Side-chain recognition between a minibinder and a CesT family chaperone

The target, a Tir chaperone (CesT) family protein from Succinivibrio dextrinosolvens: MDIMHINNLLKQFKRVHLNDFLENGISTTRLNDGNELYANITDNSVMFFMSVEKLGDNAEDHPNVFSDLLAAAMAGGKFSNLRIVYDKETTIVWVCYDISIDHLTADRFEEGAECFIENAQPYIDYLRTVITSSFLDENAVTGVPQSNGNRMSNIHNFFSI

The starting design, a 67-residue helical minibinder: MKAEYEARKKQLRREAREEVERMKERDGEDLTPEESQELADRIYNFMLPVYRMELAGQGVTEEQLHN

Predicted structure:
């Protein structure tokens, strides 16, 4: 698929905006709510990504989080079949959605992007609660006092020993 | 493979910073140096797994990248 052709399809979008894909096949768009929407073009698909959470360098010390995320993937059908993806190098959990590049039209492309934008944030919010709960449960099993046991967003980065 | 992998990661960090500058010009955004660096870090954190998926498709293992 020619990147110039893909970028011409983006010019026909009427309801959402995506920045042009670079020659490396990557597009980065800041949404109105401040989140970044990433996209990647392969030979077969356009893949959309939004980040859920960075687990941190010691993520492998918390194996229950991966089991809990896999279990949470059963809810994917409620969120337009968004996939959970984990990158071991960066320790970032992503949600991902693919559309076929085969005979891709501007209407189908915009519908895919719109579907992802609308469903990704609710799924991300759910997954963040799963991650937080998983870390707190592991601390409770170890018997470590949780002086900062806040269950609101991003507290896993502040775990004490 | 380790030396090539590390060199490519440095290149991706440069490309991420260049993309931030293109976004600032395209969108007319006035980002502080700190905001620009944070955005570049987030873009790099996307570029890296894309590169790693490409390597996996070529049969390169995680062990080969780090050993």
């Amino acid at each position: 698929m020619d990147i110039m052709h893909i970028n011409n399809l983006l010019k026909q979008f009427k309801r959402v905006h995506l920045n042009d894909f670079l020659e490396n096949g990557i597009s980065t768009t800041r949404l109105n709510d401040g989140n970044e929407l990433y996209a990647n073009i392969t030979d077969n698909s356009v893949m959309f990504f939004m980040s859920v959470e960075k687990l941190g360098d010691n993520a492998e010390d918390h194996p229950n989080v991966f089991s809990d995320l896999l279990a949470a993937a059963m809810a994917g059908g409620k969120f337009s079949n968004l996939r959970i993806v984990y990158d071991k190098e960066t320790t970032i959990v992503w949600v991902c959605y693919d559309i076929s590049i085969d005979h891709l039209t501007a209407d189908r492309f915009e519908e895919g992007a719109e579907c992802f934008i609308e469903n990704a944030q609710p799924y991300i919010d759910y997954l963040r609660t799963v991650i937080t709960s998983s870390f707190l449960d592991e601390n409770a099993v170890t018997g470590v006092p949780q002086s900062n046991g806040n269950r609101m967003s991003n507290i896993h980065n502040f775990f004490s020993i | 493979m380790k030396a090539e992998y590390e060199a490519r990661k440095k290149q991706l960090r440069r490309e991420a910073r260049e993309e931030v500058e293109r976004m600032k010009e395209r969108d007319g955004e006035d980002l502080t140096p700190e905001e620009s660096q944070e955005l570049a870090d987030r873009i790099y954190n996307f570029m890296l797994p894309v590169y790693r998926m490409e390597l996996a498709g070529q049969g390169v293992t995680e062990e080969q990248l780090h050993n």

The site is a face of β-strands and their adjoining loops. It offers the target's nonpolar Ile26, Phe49, Ile92 and Trp94, the more polar Thr28 and Tyr38, and the charged Arg30, Glu36, Asp87 and Glu89. The binder lays its second helix across this surface, with further contacts from its first helix and the loop between them. Every structure and outcome described here is computed, and none is measured.

The first trial makes the substitution K9N in the binder's first helix, and predicted affinity falls sharply. In the starting design, Lys9 forms a salt bridge with the target's Glu89. Asparagine is shorter and neutral, so it cannot supply that charge pairing. The model finds no reliable placement for the variant, which suggests that the bridge helps to position the binder.

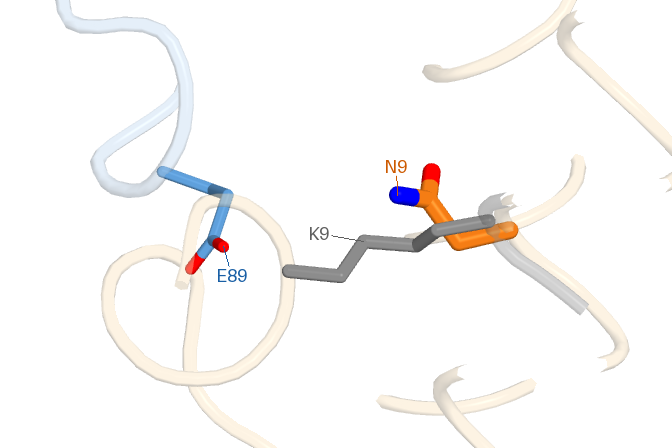
K9N beside the target's Glu89, with the variant laid onto the earlier design's pose; the old side chain is gray, the new one orange and the target's residues blue. Here and below, any dashes link polar atoms that lie close in one sampled model; the text follows the consensus of the predictions, so the two can differ.

I43V, in the second helix, leaves predicted affinity essentially unchanged. The binder's Ile43 rests against the target's Thr28, whereas valine, one carbon smaller, only grazes Thr28 and Tyr38. The lost packing appears to contribute little, and the starting design is kept.

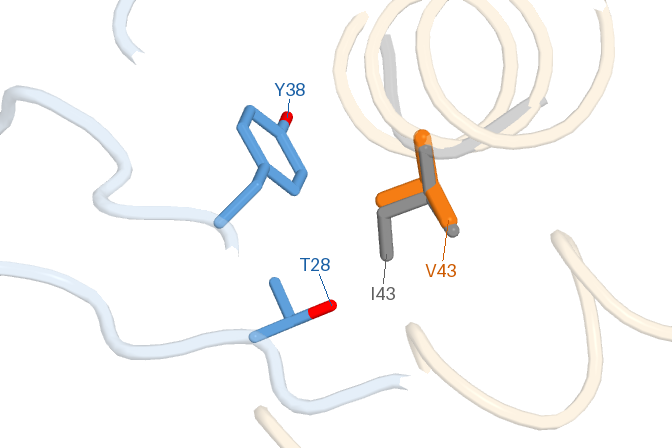
I43V with the target's Thr28 and Tyr38.

With N45T, the design is less likely to bind, by the model. Asn45, on the binder's second helix, packs against the target's Thr90 and Ile92. Threonine keeps only Ile92, and the binder's Arg42 also stops packing against the target's Glu36. A side chain that branches close to the backbone may fit this spot poorly, and it is also a weak helix former.

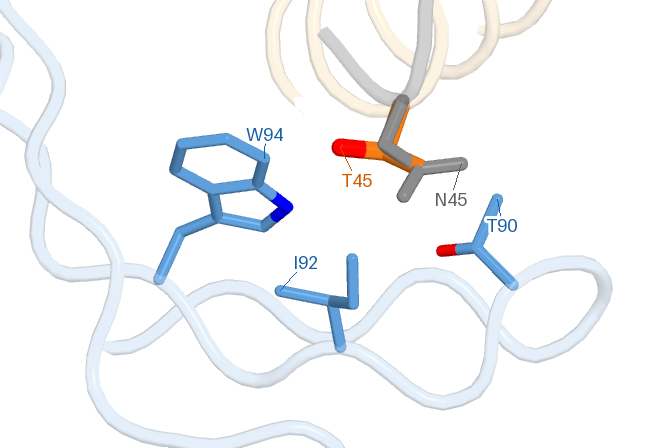
N45T with the target's Thr90, Ile92 and Trp94.

The next trial combines K9H/M23D/N45I, and predicted affinity drops steeply. No dependable pose remains. The substitutions remove the lysine that pairs with the target's Glu89, put a short acid where methionine lay against the target's Thr28 and Arg30, and again place a branched residue at binder position 45. Any of these could contribute, and this trial cannot separate them.

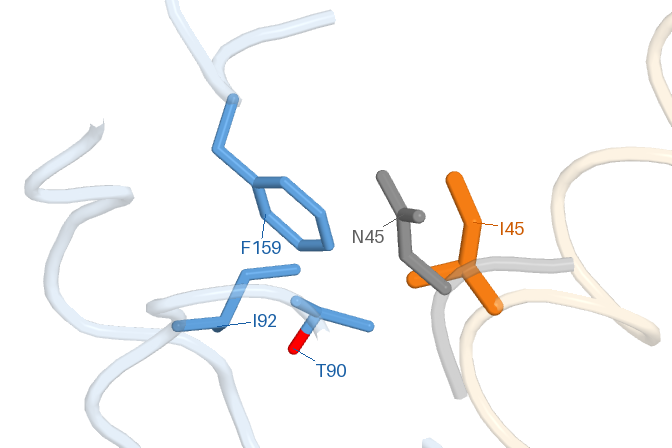
N45I with the target's Thr90, Ile92 and Phe159.

K9H alone makes the design far less likely to bind, by the model. Again the binder cannot be placed with confidence, so this substitution would suffice to account for the preceding result. Histidine is mostly uncharged at neutral pH and has less reach than lysine. Like asparagine, it is probably a poor partner for the target's Glu89.

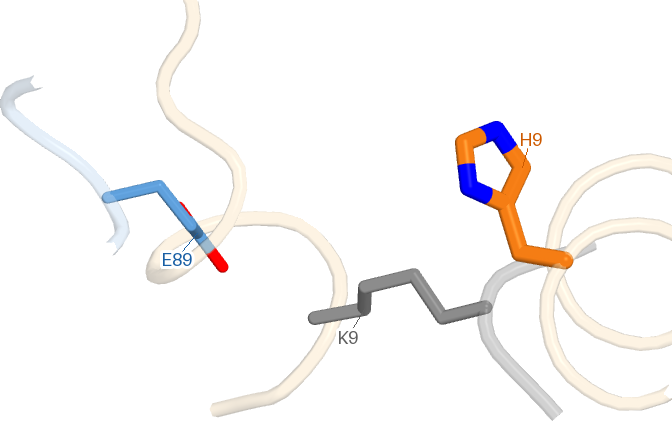
K9H beside the target's Glu89, with the variant laid onto the earlier design's pose.

Predicted affinity rises with M23K/R42E/N45A. On the binder's first helix, Lys23 gives up methionine's contact with the target's Arg30, but hydrogen bonds to Thr28 and forms a salt bridge with Glu36. That acid previously paired with the binder's Arg42. The new Glu42 instead packs against the target's Tyr38 and hydrogen bonds to it and to Ser51. Ala45, small and well suited to a helix, retains the contacts with the target's Thr90 and Ile92.

Packing also spreads, with the binder's Glu19, Ile43 and Phe46 meeting the target's Thr28, Tyr38 and Asn40, respectively. Passing Glu36 from one basic partner to another may let the helices settle better, although no single substitution can be credited. All three are carried forward in the best design so far.

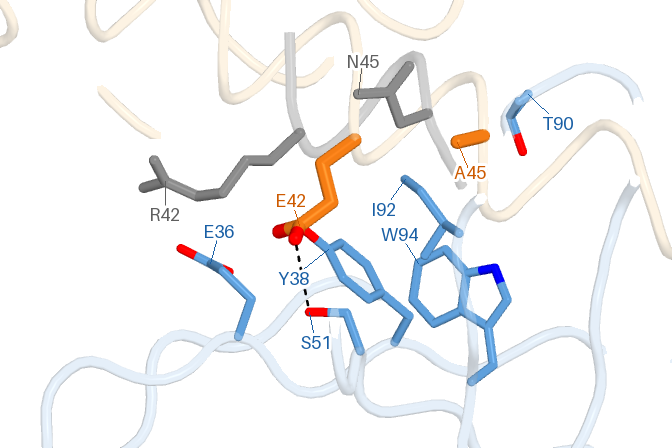
R42E and N45A with the target's Glu36, Tyr38, Ser51, Thr90, Ile92 and Trp94.

Adding P49L makes the design more likely to bind, by the model. Pro49, within the binder's second helix, packs only against the target's Asp87. Leucine keeps that contact and reaches the target's Phe49 and Trp94, whose rings suit a nonpolar partner. It also restores the backbone NH that proline lacks, so better burial and a more regular helix are both plausible causes.

Nearby, the binder's Arg52 and Met53 gain packing on the target's Asp87 and Phe49. The binder's Lys23 adds a hydrogen bond to the backbone of the target's Thr28, while some other contacts with Thr28 and Asn24 lapse. This variant becomes the best design so far and the basis for the next trial.

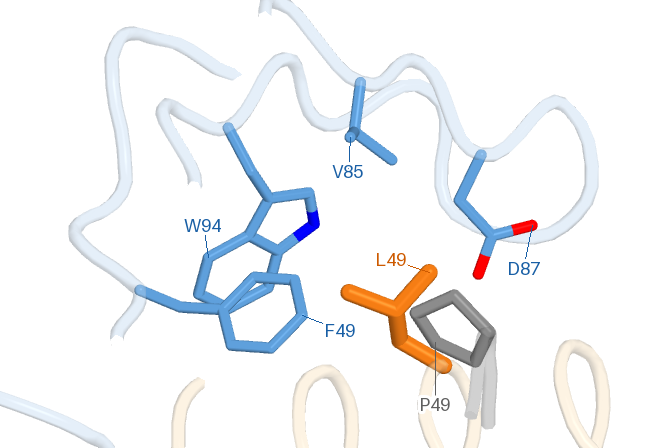
P49L with the target's Phe49, Val85, Asp87 and Trp94.

K23Q/I43Y/E62Q lowers predicted affinity. The binder's Gln23 loses lysine's hydrogen bonds to the target's Thr28 and its salt bridge with Glu36, and merely brushes the surface. The larger Tyr43 packs against the target's Thr28 and Tyr38 and hydrogen bonds to Glu36. In the third helix, Gln62 removes a negative charge from near the target's Glu89 but makes no lasting contact. The latter changes look harmless or helpful, so the loss of Lys23 is a reasonable, though untested, explanation. None of the three is kept.

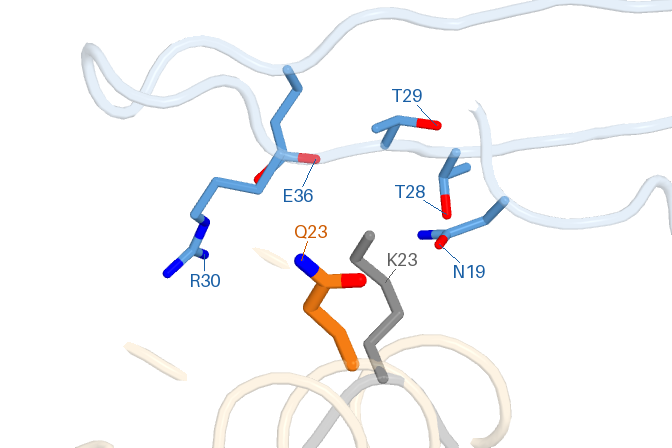
K23Q with the target's Asn19, Thr28, Thr29, Arg30 and Glu36.

The charge reversal E15R has no appreciable effect on predicted affinity. Glu15, on the binder's first helix, only skims the target's Asn24, and arginine finds no stable partner. A hydrogen bond from the binder's Glu19 to the target's Thr28 disappears without evident cost. Position 15 seems peripheral, and Glu15 stays.

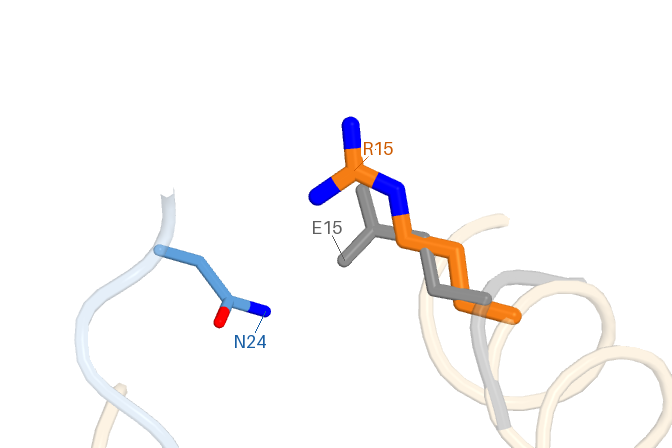
E15R with the target's Asn24.

After R52D, the design is about as likely to bind as before, by the model. Arg52, on the binder's second helix, packs against the target's Asp87 and Glu89 and forms salt bridges with both. Aspartate loses the bridges and sets its own negative charge against Asp87, while the binder's Tyr5 loses a hydrogen bond to the target's Glu89. The contacts would suggest a penalty and do not explain its absence. Arg52 is retained, but its bridges appear to matter much less than that of Lys9.

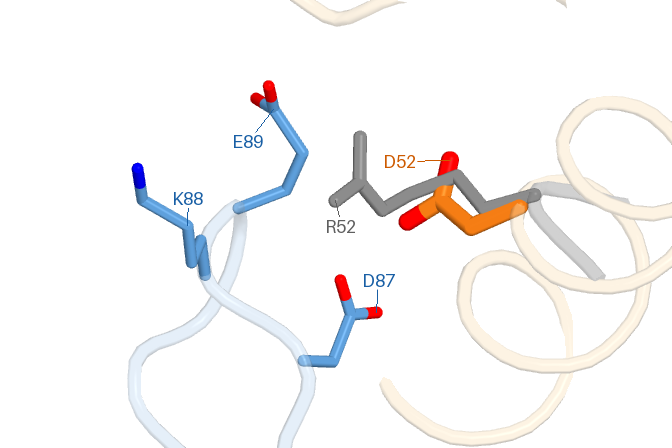
R52D with the target's Asp87, Lys88 and Glu89.

Predicted affinity falls with A45G/L49F/R52L. Glycine removes the binder's methyl group from the target's Thr90 and tends to loosen a helix. Phenylalanine at binder position 49 contacts the target's Phe49, Val85 and Asp87, but misses Trp94. Leu52 keeps only packing against the target's Glu89, and the binder's Lys9 loses its salt bridge to that residue. Since position 52 tolerates aspartate, suspicion rests more on the other substitutions and the lost Lys9 pairing. The set is discarded.

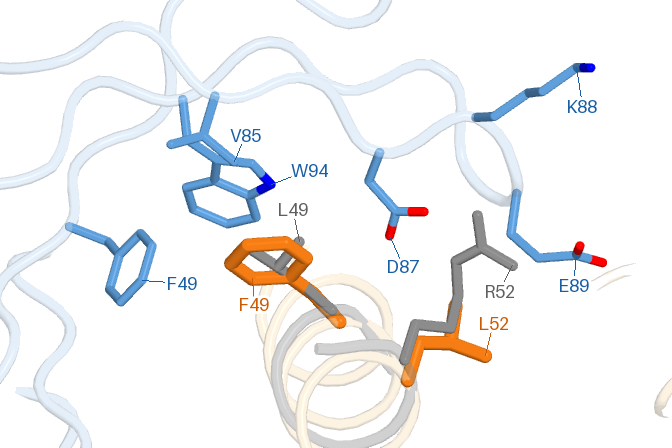
L49F and R52L with the target's Phe49, Val85, Asp87, Lys88, Glu89 and Trp94.

V50L holds predicted affinity roughly level. The binder's Val50 packs against the target's Asn40, and the longer leucine extends to Ile26 and Phe49 as well. The binder's Leu49 and Glu62 also pick up the target's Val85 and Lys88, respectively. There is evidently room for a larger side chain, but the added contacts bring no clear benefit, and valine remains.

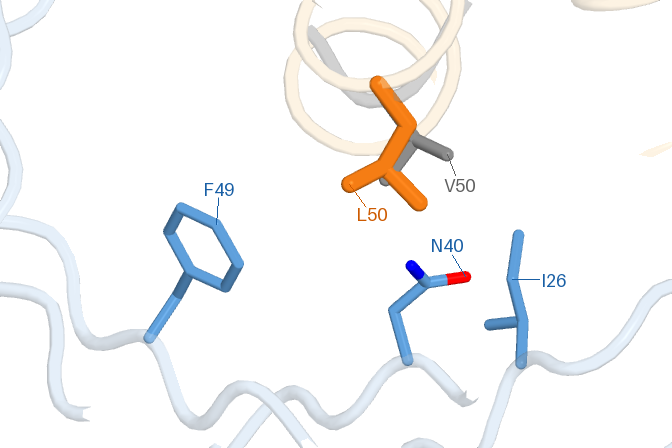
V50L with the target's Ile26, Asn40 and Phe49.

The combination E42R/L48I/E62K is much less likely to bind, by the model. Restored at binder position 42, arginine makes only glancing contact with the target's Tyr38. It loses glutamate's hydrogen bonds and does not regain the target's Glu36, perhaps because the binder's Lys23 now serves that acid. Ile48 packs against the target's Glu89 as leucine did, and Lys62 exchanges a like-charge approach to Glu89 for one to the target's Lys88. The binder's Tyr5, Ile43 and Arg52 all lose packing. Poorly placed positive charges and a branched residue in the helix may share the cost, and the best design so far stands.

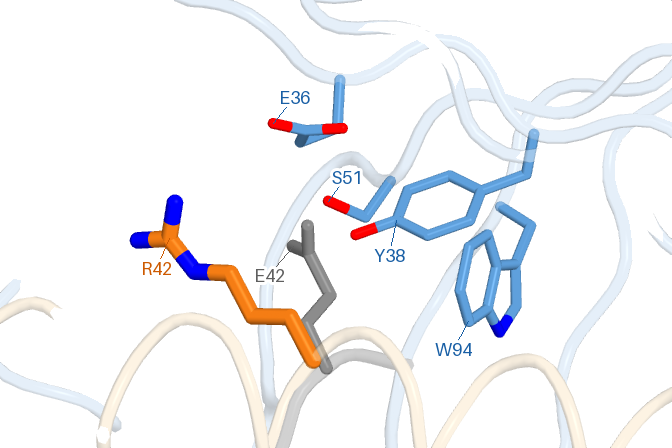
E42R with the target's Glu36, Tyr38, Ser51 and Trp94.

With E29Q/E42Q/L49W, predicted affinity declines. In the binder's loop, Gln29 cannot keep glutamate's salt bridge with the target's Arg30. The binder's Gln42 loses the hydrogen bonds to the target's Tyr38 and Ser51, and Ile43 slips off Tyr38. Tryptophan at binder position 49 behaves like phenylalanine, reaching the target's Val85 while losing Trp94. A large ring may fit here less well than leucine, but both aromatics arrive with other substitutions, so the inference is tentative. These changes are also set aside.

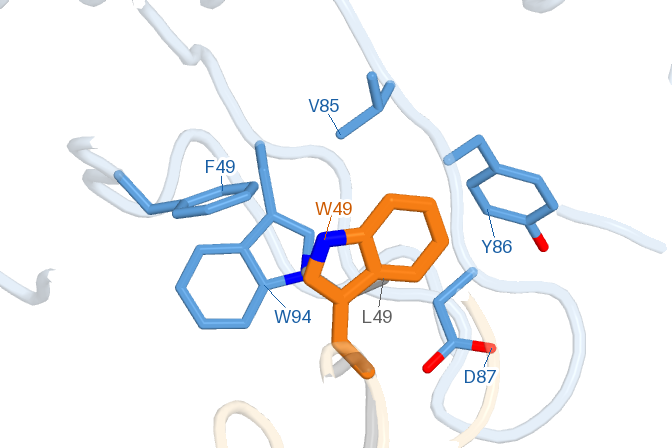
L49W with the target's Phe49, Val85, Tyr86, Asp87 and Trp94.

E42G makes little difference to predicted affinity. Without a side chain, binder position 42 loses its hydrogen bonds to the target's Tyr38 and Ser51, and contacts made by the binder's Glu19, Ile43 and Ala45 also lapse. Glu42 is kept, yet its hydrogen bonds appear dispensable. Their loss alone is therefore unlikely to explain the two preceding results.

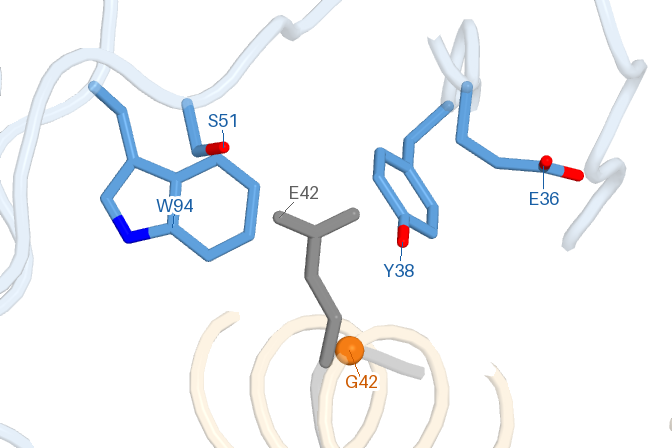
E42G with the target's Glu36, Tyr38, Ser51 and Trp94.

R13K/E42M/Q64D yields much the same predicted affinity as the best design so far. Binder positions 13 and 64, in the first and third helices, have no persistent contact with the target before or after. Met42 trades the polar contacts for packing against the target's Ile92 and Trp94, and the same neighboring contacts lapse as with glycine. Position 42 thus seems to accept quite different chemistry. The substitutions are not adopted.

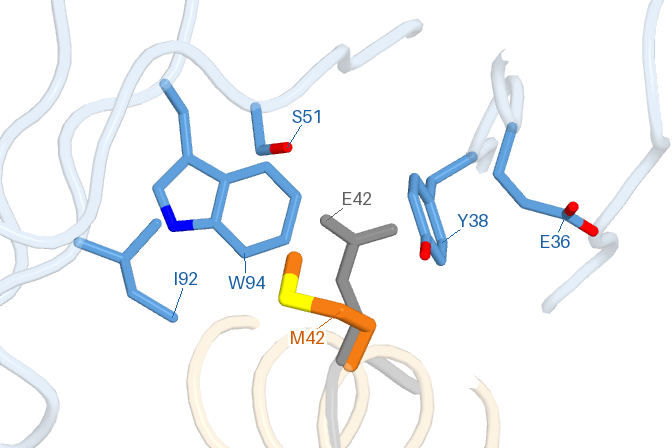
E42M with the target's Glu36, Tyr38, Ser51, Ile92 and Trp94.

For R26Q, predicted affinity again shows no real change. Arg26, on the binder's first helix, lies against the target's Asn19, and the shorter glutamine lets go of it. This edge contact probably adds little, and the design continues with arginine.

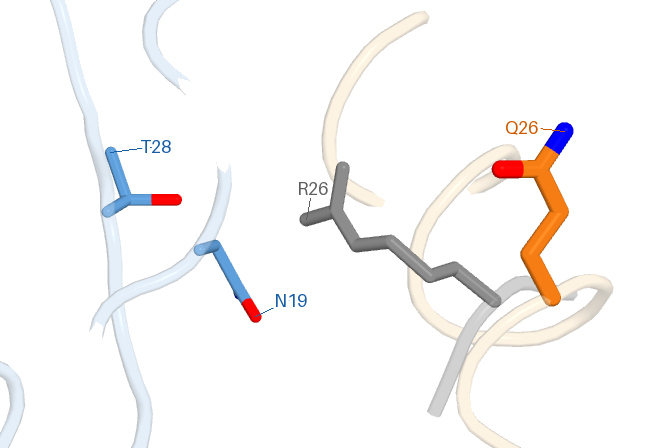
R26Q with the target's Asn19 and Thr28.

K9R/F46K/R52K brings a large fall in predicted affinity. The binder's Arg9 and Lys52 preserve the salt bridges to the target's acidic residues. Phe46, however, sits among the target's Ile26, Tyr38, Ala39, Phe49 and Trp94. Lysine keeps only Tyr38 and Phe49 from that group and adds a hydrogen bond to Thr28. The binder shifts, and its Glu19 and Lys23 lose their hydrogen bonds to the target's Thr28, although its Val50 and Met53 gain some packing. Putting a charge in place of a ring in this largely nonpolar pocket is the likeliest cause, though it is not tested alone. The variant is dropped.

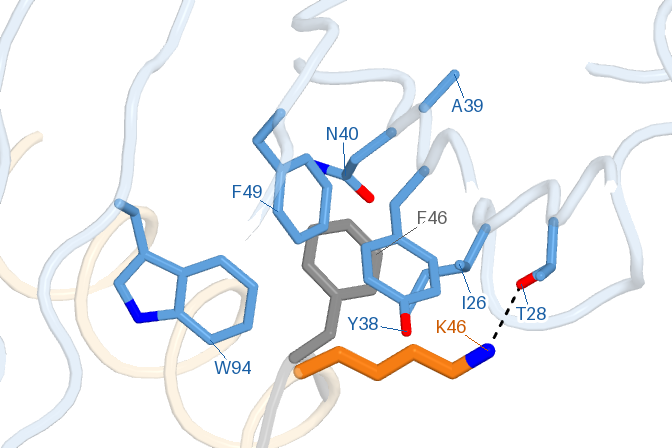
F46K with the target's Ile26, Thr28, Tyr38, Ala39, Asn40, Phe49 and Trp94.

The best design overall carries M23K/R42E/N45A/P49L. It has a confidently modelled interface and is far more likely to bind than the starting design, by the model.

Its sequence is: MKAEYEARKKQLRREAREEVERKKERDGEDLTPEESQELADEIYAFMLLVYRMELAGQGVTEEQLHN

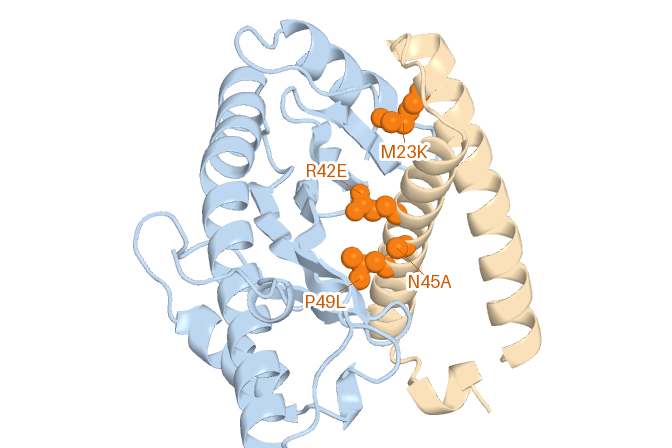
The whole final complex, with the target pale blue, the binder pale orange and the side chains that differ from the start shown as orange spheres.

For this target, the predictions favor a nonpolar center with well-placed charges around it. The center has phenylalanine at binder position 46, among the target's Ile26, Tyr38, Phe49 and Trp94, and leucine at position 49, against the target's Phe49 and Trp94. Binder position 9 needs a long, positively charged side chain for the target's Glu89. With less direct support, the predictions also favor lysine at position 23 for the target's Thr28 and Glu36, alanine at position 45 beside its Thr90, and glutamate at position 29 for its Arg30.

The clearest things to avoid in the binder are asparagine or histidine at position 9, threonine at 45 and proline at 49. Combined substitutions also caution against a charge at 46, a large ring at 49, and arginine at 42 alongside Lys23. Position 42 is otherwise fairly permissive, and positions 15, 26, 43, 50 and 52 each tolerate the single substitution tried, so contacts gained or lost there are a poor guide to predicted affinity.